User: Which surface of the target does this minibinder cover? The target is a plasmid stabilization system protein from Cyanobacteriota.

Target sequence: MSNICRFTVTASRDIEAIIDYIADNSSFNAAESLLSKINNKCERLAKFPGMGRRRDELAPNLRSFPVNDYLIFYRSIEEGVEILRVVSGYQDLEGLFLGQDED

Starting binder: MRLLKKKAKRIRRELRKIAGDQPVFIYLGRPPSITEEEEKKNEELLKLYTVYIMFLGRLFKFPASDYLSMSDEEAVETAKRRAQ

The two are predicted to dock like this:
Amino acid sequence: MSNICRFTVTASRDIEAIIDYIADNSSFNAAESLLSKINNKCERLAKFPGMGRRRDELAPNLRSFPVNDYLIFYRSIEEGVEILRVVSGYQDLEGLFLGQDED
Amino acid sequence: MRLLKKKAKRIRRELRKIAGDQPVFIYLGRPPSITEEEEKKNEELLKLYTVYIMFLGRLFKFPASDYLSMSDEEAVETAKRRAQ
Repeated sequence: MSNICRFTVTASRDIEAIIDYIADNSSFNAAESLLSKINNKCERLAKFPGMGRRRDELAPNLRSFPVNDYLIFYRSIEEGVEILRVVSGYQDLEGLFLGQDED
Repeated sequence: MRLLKKKAKRIRRELRKIAGDQPVFIYLGRPPSITEEEEKKNEELLKLYTVYIMFLGRLFKFPASDYLSMSDEEAVETAKRRAQ
């Protein structure tokens, strides 16, 4: 099966936390709307991995794509894309990625 | 909606046995054109909902009509097949 979108454990937790937060603090419908948008964008990214903004300043081969106030961070894989994080655009992005001291 | 939520809780419990530490969630999406009042009055509108499942690093969606027509066992097996 080609054009696969895989979520890391961390990305899955990111999404669950965001959706729970919106459902608790806004509405069930707003939470579903965001989940639907995330799903649709991730399917699109799997087909067109290069459509997101390059974020090589944060990590090698990293790209991002916005959804509402959030950023989807991902990389290409052989079968499509791997979603690494979904975080608020106000998040300390350098702390998320550059805090890892790896080459 | 209560029937969908009860089924979702049962299915999530079974999928968690497989997923270990990986997150599993099931979310029930009401179309924006349907109000809570309309849903309470007509359970046929549940057919228009979308079920979202996050399982083993994959996010899937199904029509609620398909989900409701499956047994709990069939729904679990479908999620396992989709996650491959």

Model: It covers a target strand from I4 to F7 and a helical surface running from V9 to I19 and from F28 to N39. That patch mixes nonpolar side chains, such as the target's F7, I15 and L35, with charged ones, such as its R6, E16 and E32. Every structure and binding outcome here is computed, not measured. Each design is compared with the working design, the best so far, which is initially the starting binder.

User: What does F25M do in the binder's first strand?

Model: Predicted binding is essentially unchanged. Methionine keeps the ring's packing against target I15 and E16 but loses target L35, suggesting that a flexible nonpolar chain can fill this spot adequately.

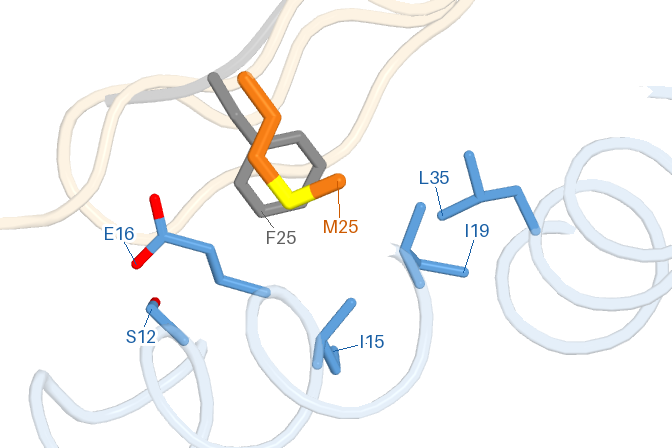
F25M, with the old side chain in gray, the new in orange, and target S12, I15, E16, I19 and L35 in blue. Each close-up shows one of several predicted models, with close polar atoms joined by dashes; the text counts only contacts that most of the models share.

User: How about R30N in a loop, with Y52F in the second strand?

Model: The calculation has no real preference. Binder N30 rests against target F28, whereas arginine only grazes target N29 and E32. Binder F52 keeps target L35 and S36 but lacks the hydroxyl that hydrogen-bonds to target E32.

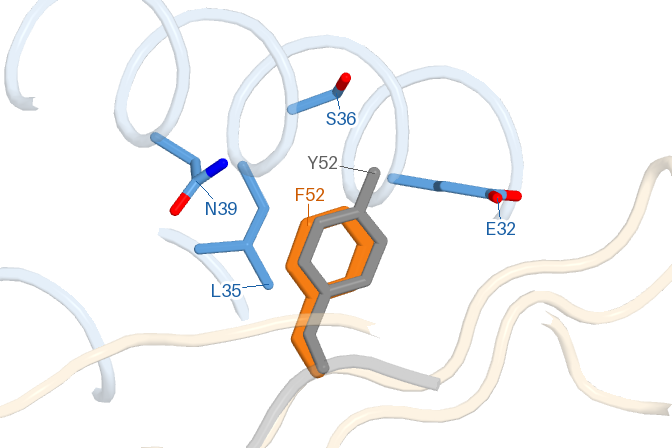
Y52F beside target E32, L35, S36 and N39.

User: And R58E in the third strand, with A83L in the last helix?

Model: This design underperforms badly in silico, with no reliable bound arrangement. Binder R58 lies against target I4 and R6, despite the like charge, and hydrogen-bonds to the backbone of target C5; binder A83 only skims that arginine. Glutamate looks like a better charge match but may sacrifice those contacts, though either swap could be responsible.

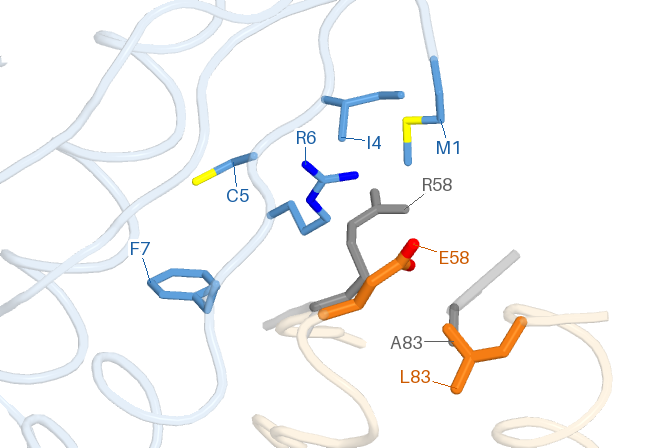
R58E and A83L with target M1, I4, C5, R6 and F7.

User: What does Y52F do alone?

Model: It performs on a par with the working design in silico. The ring gives up target E32, keeps target L35 and S36, and adds target N39. The hydrogen bond appears dispensable when aromatic packing remains.

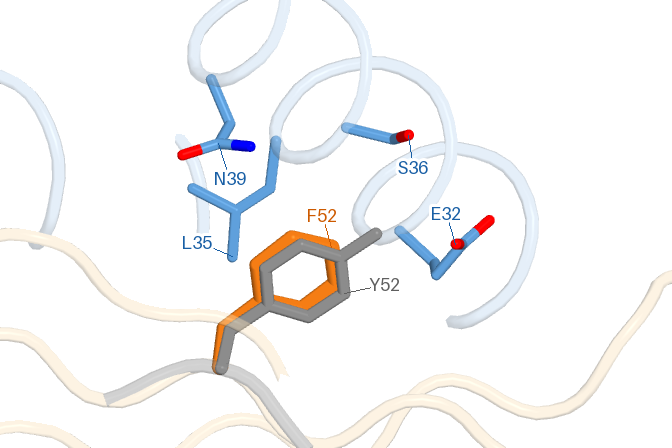
Y52F among target E32, L35, S36 and N39.

User: What about the loop swap V24L?

Model: Computed binding holds steady. Either side chain merely brushes target E16. Elsewhere, binder D21, Q22 and R58 lose contacts with target R13, V9 and R6, respectively, at no evident cost.

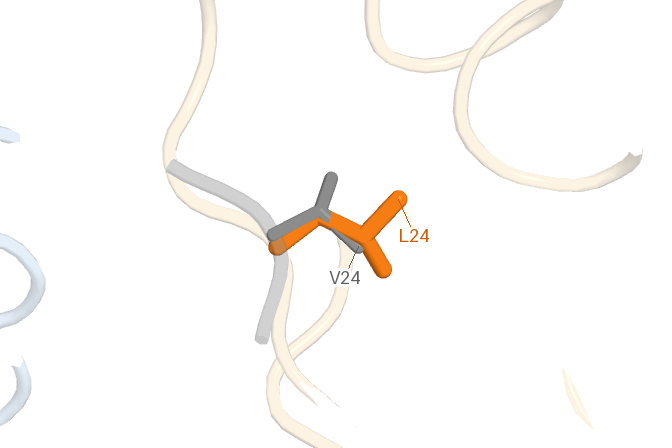
V24L, with no target residue near enough to draw.

User: Suppose V24H comes with L59R in the third strand?

Model: The calculation strongly disfavors the pair and cannot place the binder with confidence. Binder L59 normally nestles against target F7 and N39, while binder V24 is peripheral. Burying a charge at 59 is a plausible cause, but the swaps are not separated.

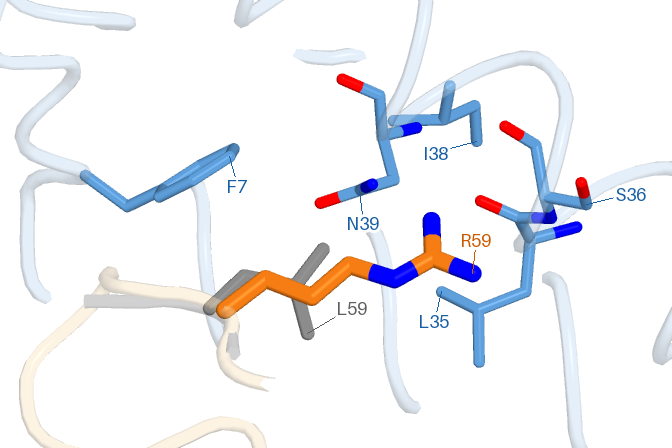
L59R laid onto the working design's pose, with target F7, L35, S36, I38 and N39.

User: How do Y27L in the first strand and Q84R at the tail fare?

Model: They make little difference to predicted binding. Binder L27 keeps target I19, F28, E32 and L35, losing target A31 and the hydrogen bond to the target's F28 backbone. Binder Y52 gains a hydrogen bond to target S36, and position 84 still just grazes target R6. Tyrosine seems optional at 27.

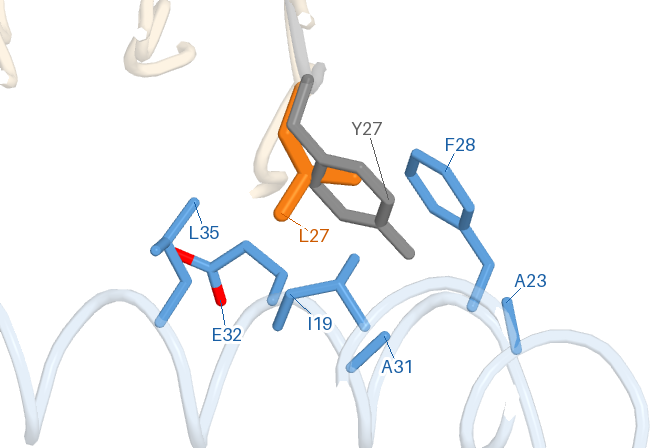
Y27L with target I19, A23, F28, A31, E32 and L35.

User: And the loop swaps D21E and R30K?

Model: The design is neither favored nor disfavored by the calculation. Both swaps preserve charge. Binder position 21 loses its backbone hydrogen bond to target R13, and position 30 stays at the fringe of target N29 and E32.

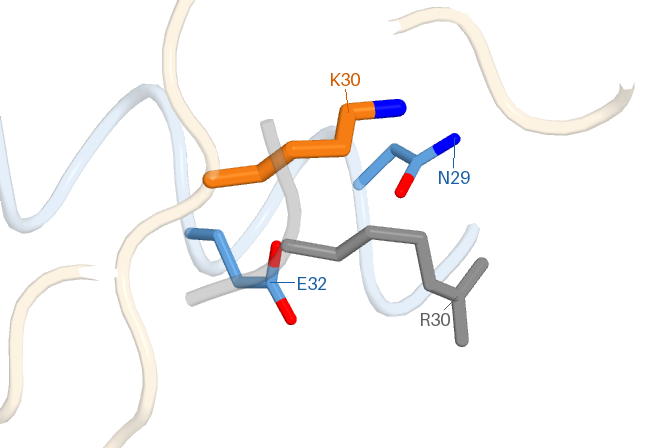
R30K near target N29 and E32.

User: What happens with F25H and Q84V?

Model: They are predicted to weaken binding. Binder H25 hydrogen-bonds to target E16 but loses the packing on target I15 and L35, while position 84 remains marginal to target R6. Since methionine is tolerated at 25, reduced nonpolar contact is a likely explanation, although Q84V may contribute.

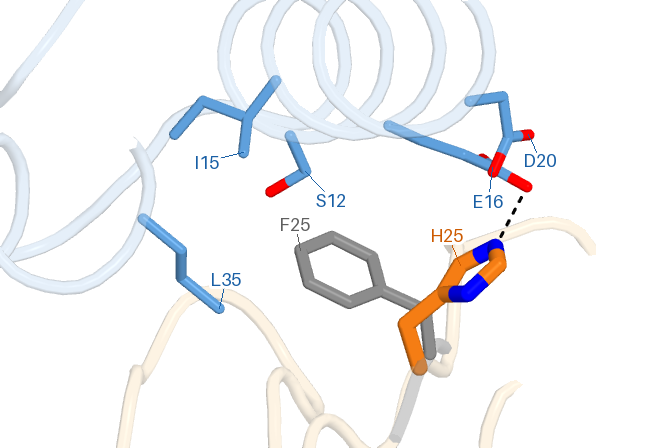
F25H with target S12, I15, E16, D20 and L35.

User: What about Y52K with L59F?

Model: Predicted binding falls sharply, and no trustworthy complex emerges. Lysine removes the binder ring lying over target E32, L35 and S36, and phenylalanine may crowd the space by target F7 and N39. Either could explain the loss.

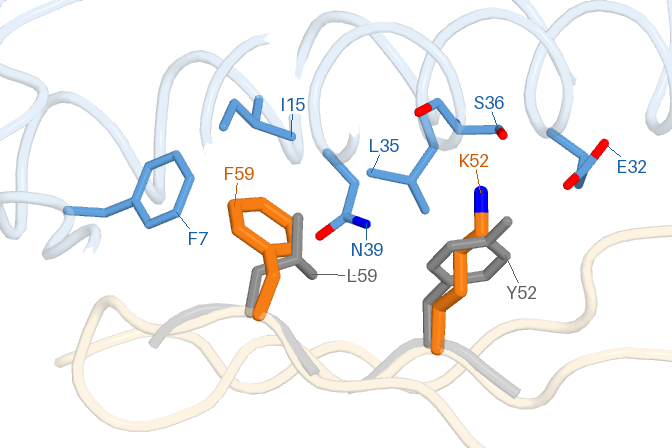
Y52K and L59F laid onto the working design's pose, with target F7, I15, E32, L35, S36 and N39.

User: And D21Q with G57Q, just before the third strand?

Model: This pair is heavily disfavored by the calculation, leaving the binder's placement uncertain. In the working design, binder D21 has a backbone hydrogen bond to target R13, and binder G57 pairs backbone to backbone with target F7. That close approach may need glycine's small size or unusual backbone angles.

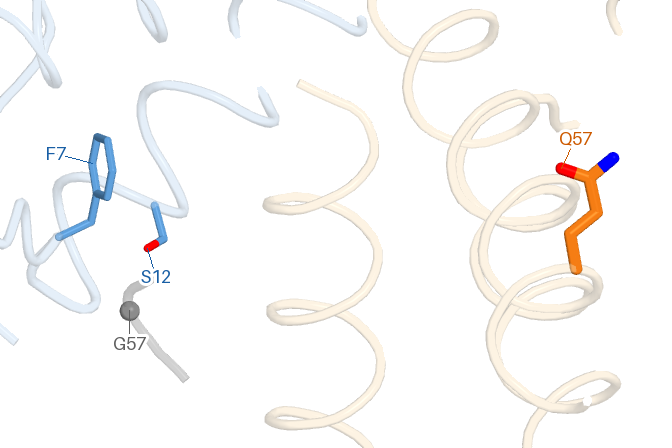
G57Q laid onto the working design's pose, beside target F7 and S12.

User: What does Y52W do?

Model: It outperforms the working design in silico and is carried forward. Tryptophan still hydrogen-bonds to target E32 and covers target L35 and S36, while its packing shifts from target E32 to N39. Phenylalanine also reaches that asparagine without a gain, so the benefit may come from a broader ring that retains a hydrogen-bond donor.

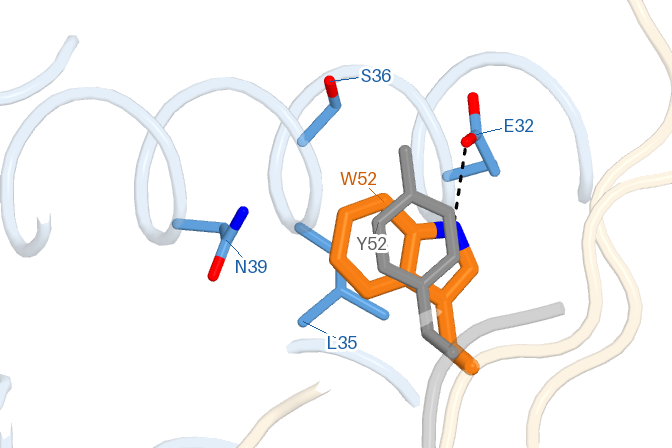
Y52W against target E32, L35, S36 and N39.

User: On that background, what about the loop swap P23K with L59Q?

Model: The design underperforms by a wide margin in silico, and its contacts cannot be read reliably. Binder P23 had fitted against target V9, S12 and R13, and binder L59 against target F7, L35 and N39. Both become polar, and the loop loses proline's rigidity, so there are several possible causes.

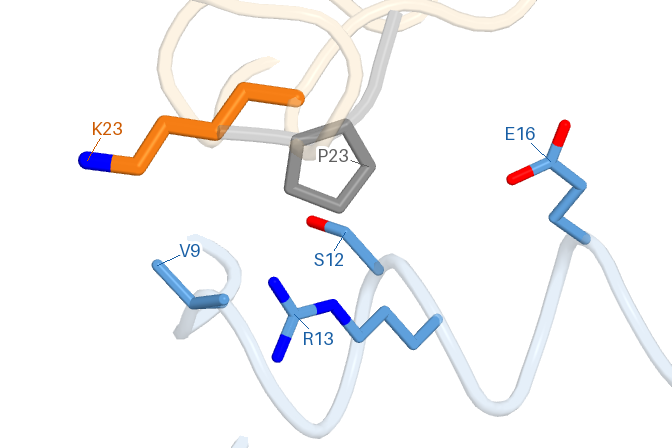
P23K laid onto the working design's pose, with target V9, S12, R13 and E16.

User: How does D21Y with A83D compare?

Model: It is predicted to weaken binding greatly, with no dependable docking. Binder D21 and A83 only brush target R13 and R6, respectively, so the contacts do not explain the drop.

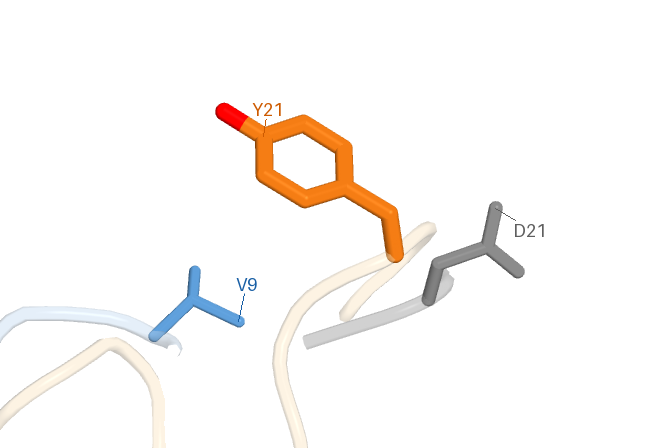
D21Y near target V9.

User: And I34D in a loop, with V76I in the last helix?

Model: The calculation rates it level with the working design. Neither binder position touches the target consistently, before or after.

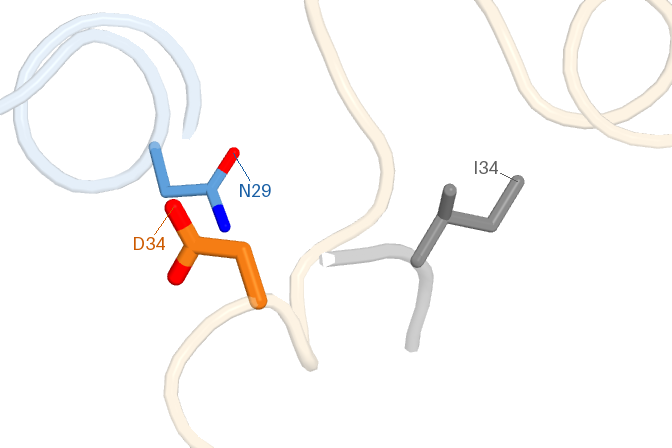
I34D near target N29, with the old binder laid onto the new pose.

User: What about D21E with G57L?

Model: Modelled binding is far weaker, and the complex is poorly defined. Binder D21 hardly meets target R13, and D21E is tolerated in an earlier design. Suspicion therefore falls on replacing binder G57, which may disrupt its backbone hydrogen bond with target F7.

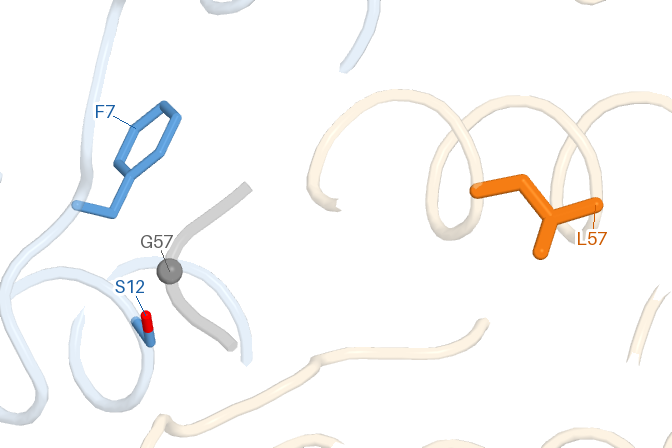
G57L laid onto the working design's pose, beside target F7 and S12.

User: What comes of Y27V and L28F, neighbors in the first strand?

Model: The calculation favors them, and both join the working design. Binder V27 keeps target E32 and L35 but gives up target I19, F28 and A31, along with tyrosine's hydrogen bond. The binder's new F28 lightly touches target F28 and E32, where leucine had no steady contact, and binder F25 picks up target L35. The strand may settle differently, but neither swap can be credited alone.

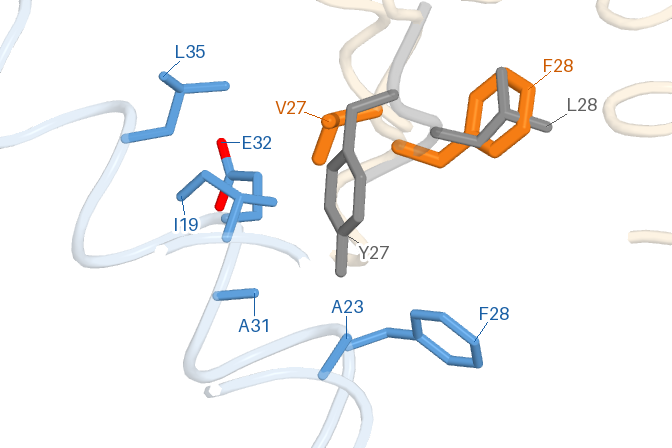
Y27V and L28F with target I19, A23, F28, A31, E32 and L35.

User: And K5R in the first helix, with A64G in the fourth?

Model: Together they are predicted to strengthen binding, and both are kept. Binder R5 just reaches target F28, whereas lysine makes no consistent contact. Binder position 64 has none either way, and binder F25 loses target L35 again. These small shifts leave the gain unexplained.

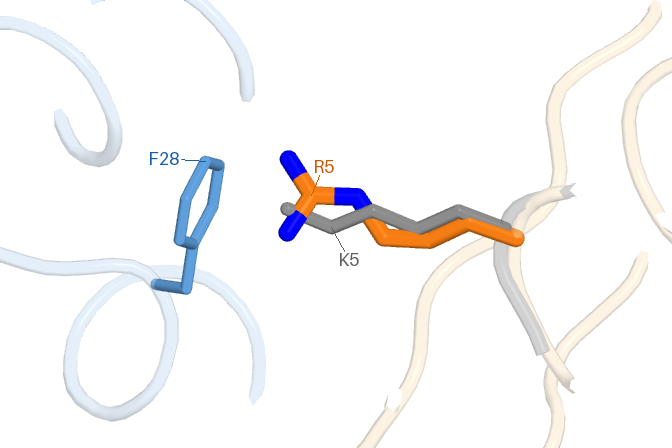
K5R near target F28.

User: Which design is best overall?

Model: The one carrying K5R, Y27V, L28F, Y52W and A64G. It far outperforms the start in silico, and its interface is predicted with confidence.

Final binder: MRLLRKKAKRIRRELRKIAGDQPVFIVFGRPPSITEEEEKKNEELLKLYTVWIMFLGRLFKFPGSDYLSMSDEEAVETAKRRAQ

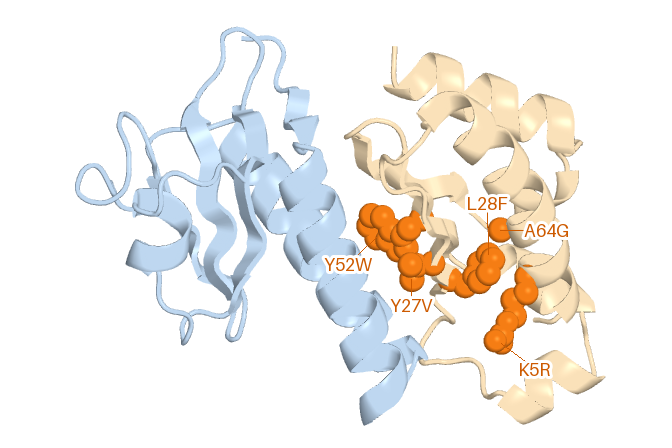
The final complex, with the target in pale blue, the binder in pale orange and side chains that differ from the start as orange spheres.

User: What does this target want from a binder?

Model: Over the target's helices, the predictions favor nonpolar packing. Tryptophan is the preferred residue tried at binder position 52, covering target L35, S36 and N39 while hydrogen-bonding to target E32. Binder position 25 suits phenylalanine or methionine against target I15 and E16. Position 27 can be a smaller nonpolar residue, with valine favored alongside phenylalanine at 28. Binder R5 and G64 are also favored as a pair, for unclear reasons.

Along the target's strand, the favored designs keep binder G57 for backbone pairing with target F7, binder R58 against target I4, C5 and R6, and binder M54 and L59 around target F7. Nearby, binder P23 rests on target S12 and R13.

The predictions argue against a side chain at binder position 57, polar or bulkier replacements at 59, histidine at 25, lysine at 23 or 52, and charge reversal at 58. D21Y and swaps at 83 also warrant caution. All these warnings come from paired swaps, so each is an inference about the individual position.